# Reshaping a minibinder for a PIN domain protein

The surface our binder covered was a mostly helical patch on a PIN domain-containing protein from Gammaproteobacteria, where aromatic and aliphatic side chains lay among polar and charged ones. The binder, 63 residues long, met it chiefly with its second and third helices.

Here was the target: MLDDLLRRYRRAGVMLDTNLLVMYLIGVYDKELVPQFKRTEKYSVDDFEFLEFYVGQFDKLIVTPHVLAETWNFIEKIPKHQFDDFLSKVVPHIEVFEEEYVNKKTLLSSKGFSYIGITDMAVIQAAKSKKCFVITDDLRAYTHFFENGVETININHLRTI

And here was the starting binder: QKLTKKEKEERLKILEKLIKVPKLKRFAKQVYDFVKEHSEEEDAKQVIDYEISIILELYKKLQ

Predicted structure:
């Protein structure tokens, strides 16, 4: 499963949902902070190390503006005295993400928008456009992606082996 | 498709057993909570059954 996805999607890249992108960026700053930071407290250092290793094998990590904005709202809760150091380590990683913009008209007119919402619909449309796959920790989001033909993996598939 | 009431109870029983396996607990709990809260949503049955099939494959490898 993991090697097949890497082989098929190495060049097209991978997307993370908001929960996983928060964990990724917190961990890039300080992996020991991952289990200590409120938003990421359900994740371990091992979860971050695996995600970093796996994602790092793809040619690109793709974000939508919506996921990036949501992610930033959570990471701004880092204590103010650490925030400049955090920025210096994290901004260079964000700068190399590929950003895929999906126009609001496309999102609002897409089938299922009323129950999928703007952020998940943007992930769906971006993943279709870039022909990439998505990693998530949210089975409701997973269901929406499945319904829309987006190749998706539950991060828990990755942890047990 | 969505789960019937009987199908929901059957999946919860399976997941309750899988939660007791330490290496599967987190994954089994994720699916258990999804069944409890979202089993009646469109396409929930397909997702739930797929996730359970993966947990069961992992369980076989642990034996």

Every structure and binding outcome you'll see was computed, and none was measured.

## V to I at position 47

Under this mutation, predicted affinity moved downward. The binder's V47, on helix 3, had rested against the target's Y142 and T143. Isoleucine added just one carbon, perhaps too much for that space, but the variant could not be placed reliably enough to tell. We kept valine.

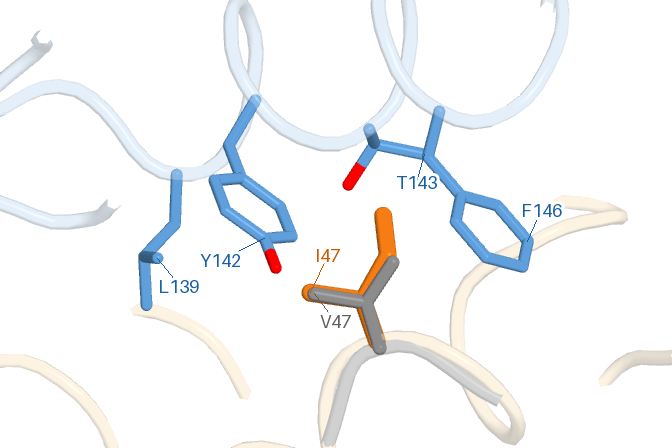
V to I at position 47, overlaid on the earlier pose near L139, Y142, T143 and F146, with the old side chain gray, the new one orange and target residues blue. Dashes in these pictures mark polar contacts in a single prediction; the text follows the consensus of the predictions, so the two can differ.

## V to H at position 47

Histidine yielded a binder predicted to grip the target far less firmly than the best design so far. Again the binding geometry was uncertain. A larger, polar ring plausibly fitted poorly where valine had met the target's Y142 and T143.

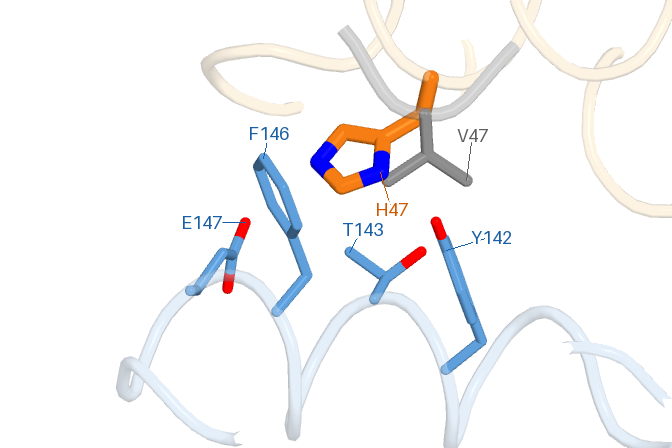
V to H at position 47, with the target's Y142, T143, F146 and E147.

## F to Q at position 34

For this variant, we expected much weaker binding. The binder's F34, on helix 2, had covered the target's L139 and R140. No dependable arrangement emerged with glutamine, though losing a broad nonpolar face was a likely cause.

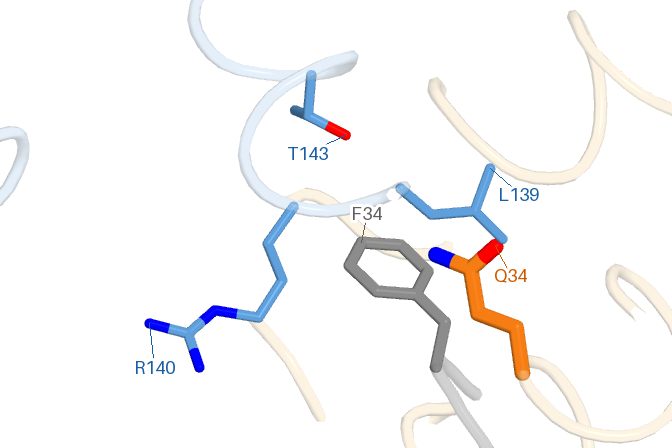
F to Q at position 34, with the target's L139, R140 and T143.

## L to I at position 58

Here, computed affinity hardly moved. The binder's L58, late in helix 3, had touched the target's T160, while isoleucine made no consistent contact. That touch apparently contributed little, and leucine stayed.

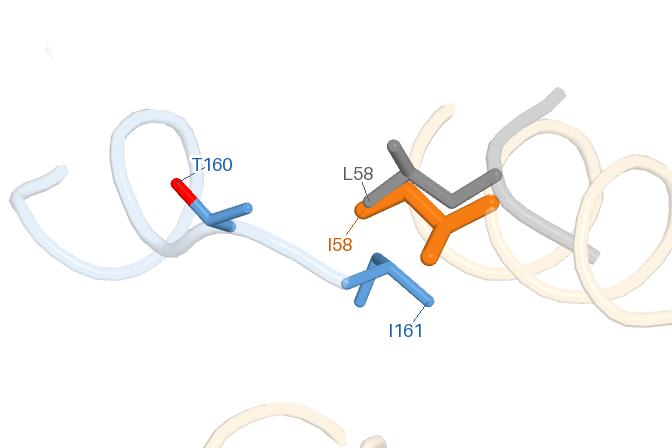
L to I at position 58, with the target's T160 and I161.

## D to F at position 43

This mutation gave a firmer predicted grip. The binder's D43, in the loop before helix 3, had held its negative charge close to the target's E147. Phenylalanine lay against both E147 and F146, probably replacing repulsion with useful packing. Although the binder's Q30 lost one hydrogen bond to the target's D137, this became the best design so far.

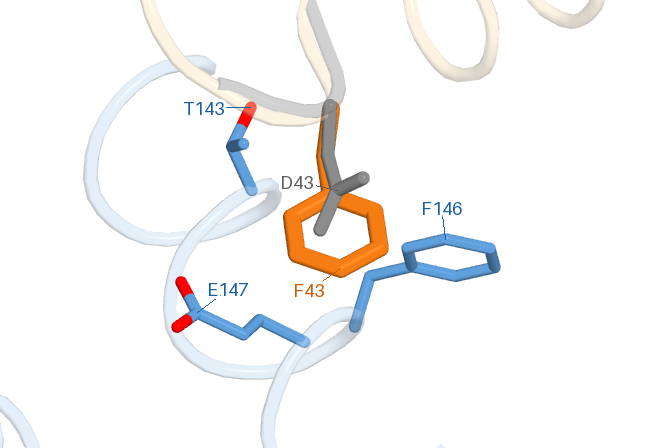
D to F at position 43, with the target's T143, F146 and E147.

## Q to E at position 46

With F43 in place, we expected this variant to bind on par with the best design so far. Glutamate on helix 3 leaned on the target's F146 as glutamine had, and the binder's E41 gained contact with the target's R140. The added charge seemed tolerated, but we kept glutamine.

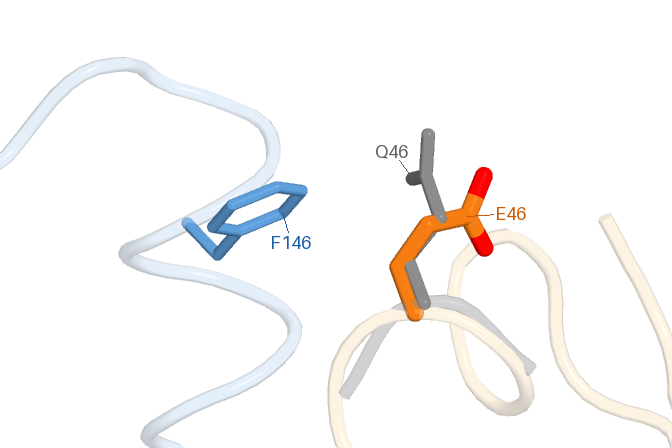
Q to E at position 46, with the target's F146.

## V to N at position 47

Under asparagine, modelled affinity fell sharply, and the complex could not be positioned with confidence. Asparagine is close to valine in size, which suggested that the site on the target's Y142 and T143 also needed nonpolar character.

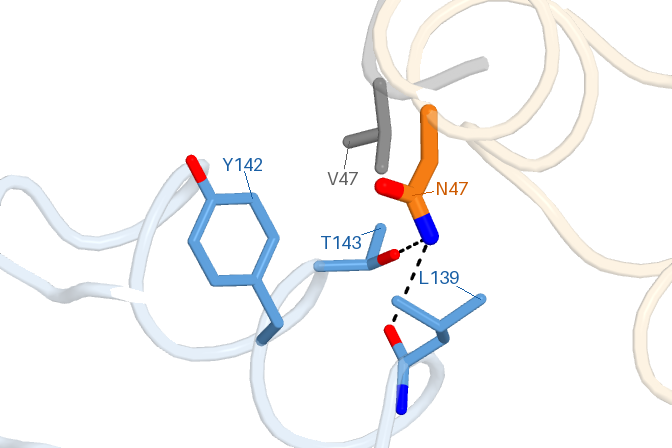
V to N at position 47, with the target's L139, Y142 and T143.

## L to Y at position 58

Tyrosine yielded a binder predicted to hold on about as firmly as the best design so far. It met the target's T160, just as leucine had, and the larger ring found no new partner. Leucine remained.

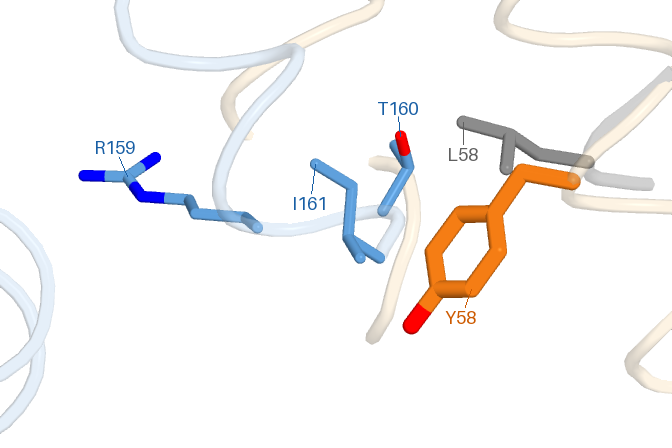
L to Y at position 58, with the target's R159, T160 and I161.

## I to N at position 54

For this variant, we expected stronger binding. Both side chains, on helix 3, touched the target's H157, while the binder's E51 lost its hydrogen bond to H157 and its contact with the target's L139. An amide may suit a polar histidine, but these contacts did not explain the gain. We carried N54 forward alongside F43.

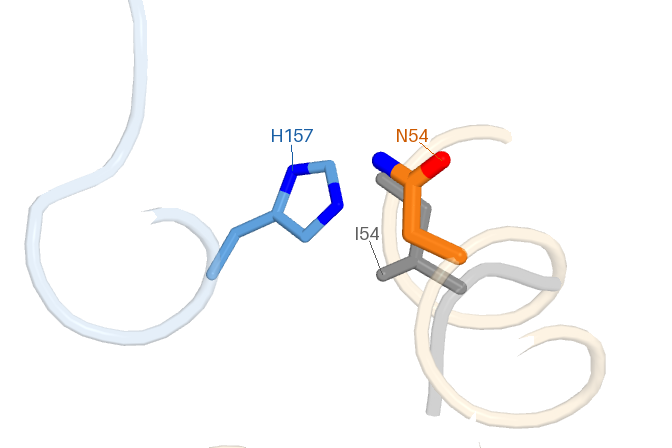
I to N at position 54, with the target's H157.

## V to S at position 47

Predicted affinity dropped steeply with serine. Valine had by now reached the target's F146 as well as Y142 and T143. Serine kept the latter two and hydrogen-bonded to T143, but lost F146. The binder's E51 regained the target's L139 and gave up its bond to N154. Serine's new bond apparently could not replace valine's nonpolar bulk.

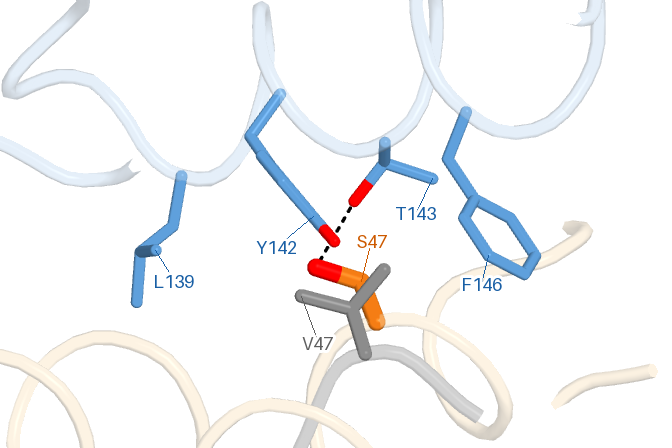
V to S at position 47, with the target's L139, Y142, T143 and F146.

## F to Y at position 34

This mutation loosened the predicted grip. Phenylalanine had touched the target's L139, R140 and T143; tyrosine kept the first two and hydrogen-bonded to T143. Taken with the glutamine variant, this suggested that the site preferred a wholly nonpolar ring, perhaps because a hydroxyl must shed water to enter. F34 stayed.

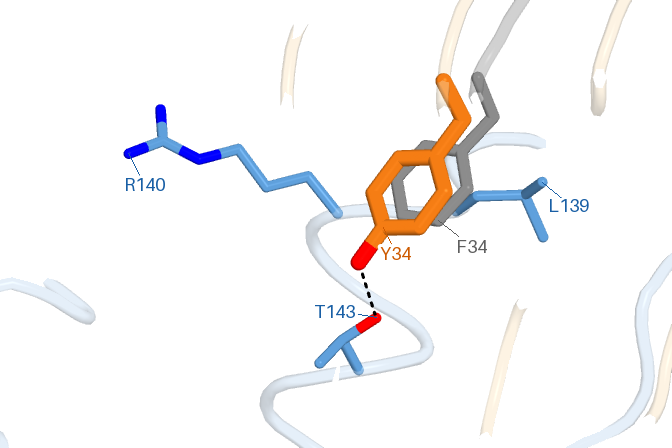
F to Y at position 34, with the target's L139, R140 and T143.

## F to G at position 27

We expected this variant to bind far more weakly. The binder's F27, on helix 2, had lain across the target's N156 and H157, and glycine held no lasting contact. The binder's Y50 picked up the target's M1 and H157, and E51 picked up L139, evidently without compensating. Glycine may also have destabilized the helix.

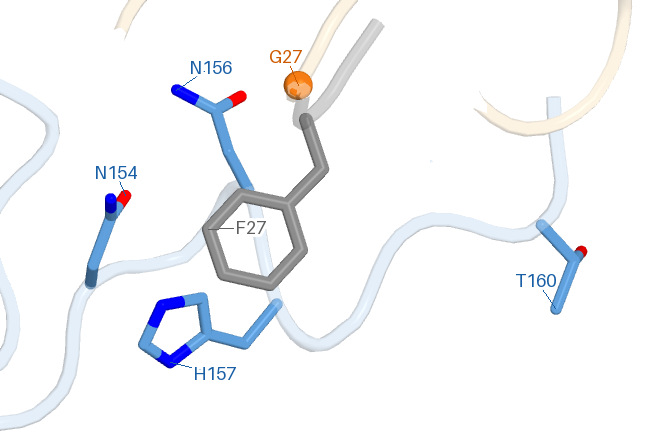
F to G at position 27, with the target's N154, N156, H157 and T160.

## V to W at position 31

Under tryptophan, computed affinity stayed roughly level. Valine on helix 2 had only grazed the target's L139, whereas tryptophan pressed against L139 and Y142. The binder's A44, Y50 and E51 gained contacts too, but its H38 left the target's R140, and its F43 left F146 and E147. Gains and losses seemed to cancel, and we kept valine.

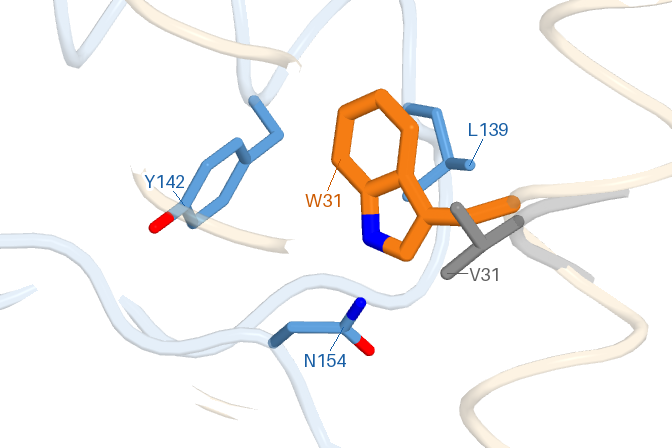
V to W at position 31, with the target's L139, Y142 and N154.

## Q to K at position 30

Lysine yielded a much looser predicted grip. The binder's Q30, on helix 2, had hydrogen-bonded to the target's N154, N156 and D137 backbone, while touching L139 and N156. Lysine kept the backbone bond and formed a salt bridge with D137, but lost the rest and approached the target's positive K42. An amide can both donate and accept hydrogen bonds, which probably mattered more than one ion pair.

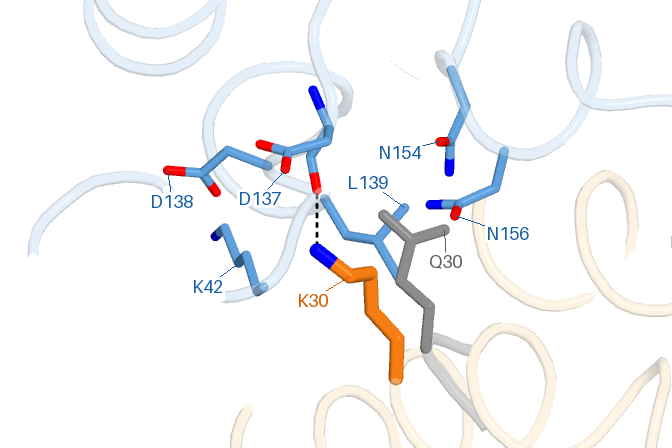
Q to K at position 30, with the target's K42, D137, D138, L139, N154 and N156.

## A to V at position 44

For this variant, we expected essentially unchanged binding. Both residues, at the start of helix 3, merely brushed the target's T143, and the binder's F43 lost contact with the target's F146. The extra bulk brought no evident benefit, so alanine stayed.

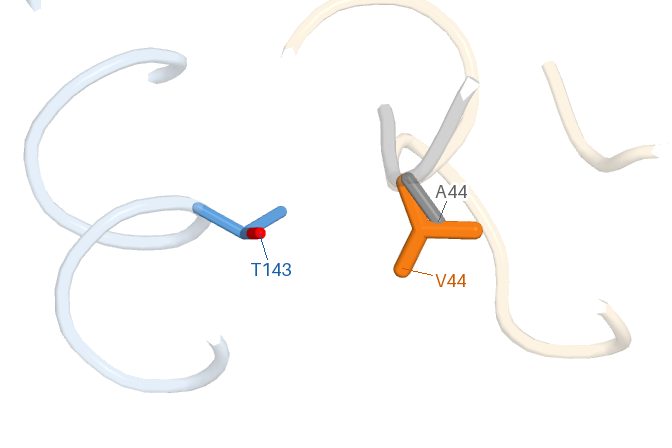
A to V at position 44, with the target's T143.

## L to Y at position 58

Under this mutation, now made with N54 present, predicted affinity rose sharply, and we kept it. Leucine had touched the target's T160 and I161, and tyrosine touched only T160. The binder's F27 gained T160, while its V47 lost the target's F146. Those shifts hardly explained so large a gain. Since the same mutation had been neutral beside I54, its value may have depended on N54, one helical turn away.

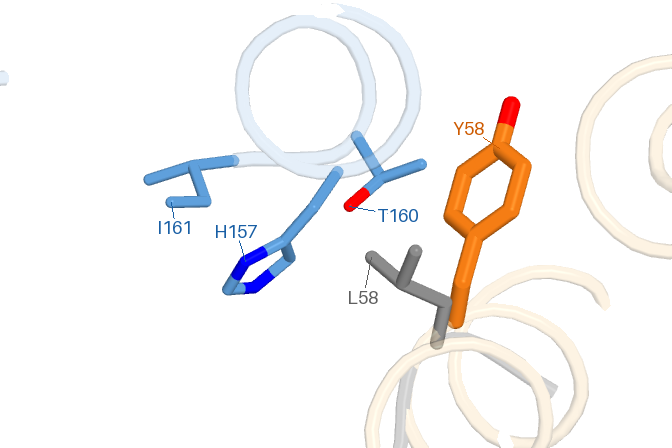
L to Y at position 58, with the target's H157, T160 and I161.

## What this target wanted

The best design overall combined D to F at position 43, I to N at position 54 and L to Y at position 58. It was predicted to bind far better than the start, through a confidently modelled interface.

Its sequence was: QKLTKKEKEERLKILEKLIKVPKLKRFAKQVYDFVKEHSEEEFAKQVIDYEISNILEYYKKLQ

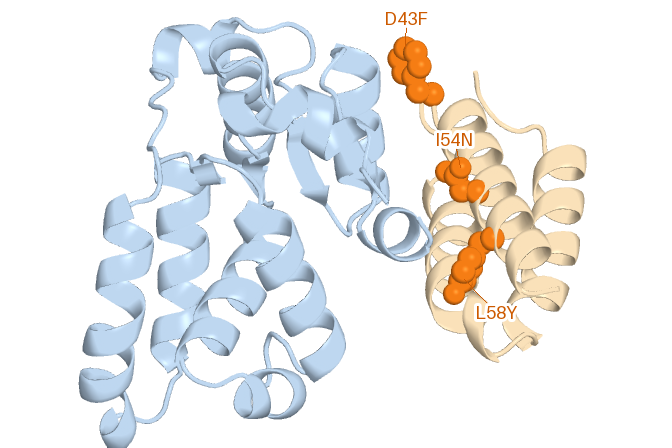
The final complex, with the target pale blue, the binder pale orange and the side chains changed from the start as orange spheres.

The predictions favored a nonpolar core in the binder: F27 over the target's N156, H157 and T160, F34 over L139 and R140, and compact V47 against Y142 and T143. Beside these, the binder's Q30 supplied an amide for the target's N154, N156 and D137 backbone. Salt bridges from the binder's R26 to the target's D47, and from its E41 to R140, were present but untested.

Toward the edges, they favored an aromatic residue at binder position 43 by the target's F146 and E147, asparagine at 54, which finally hydrogen-bonded to the target's H157, and, with that asparagine present, tyrosine at 58 against T160.

They argued against larger or polar side chains at binder position 47, polar groups at 34, glycine at 27, lysine at 30 and an acid at 43. On this surface, a new hydrogen bond or salt bridge did not pay when it displaced a side chain that already fitted.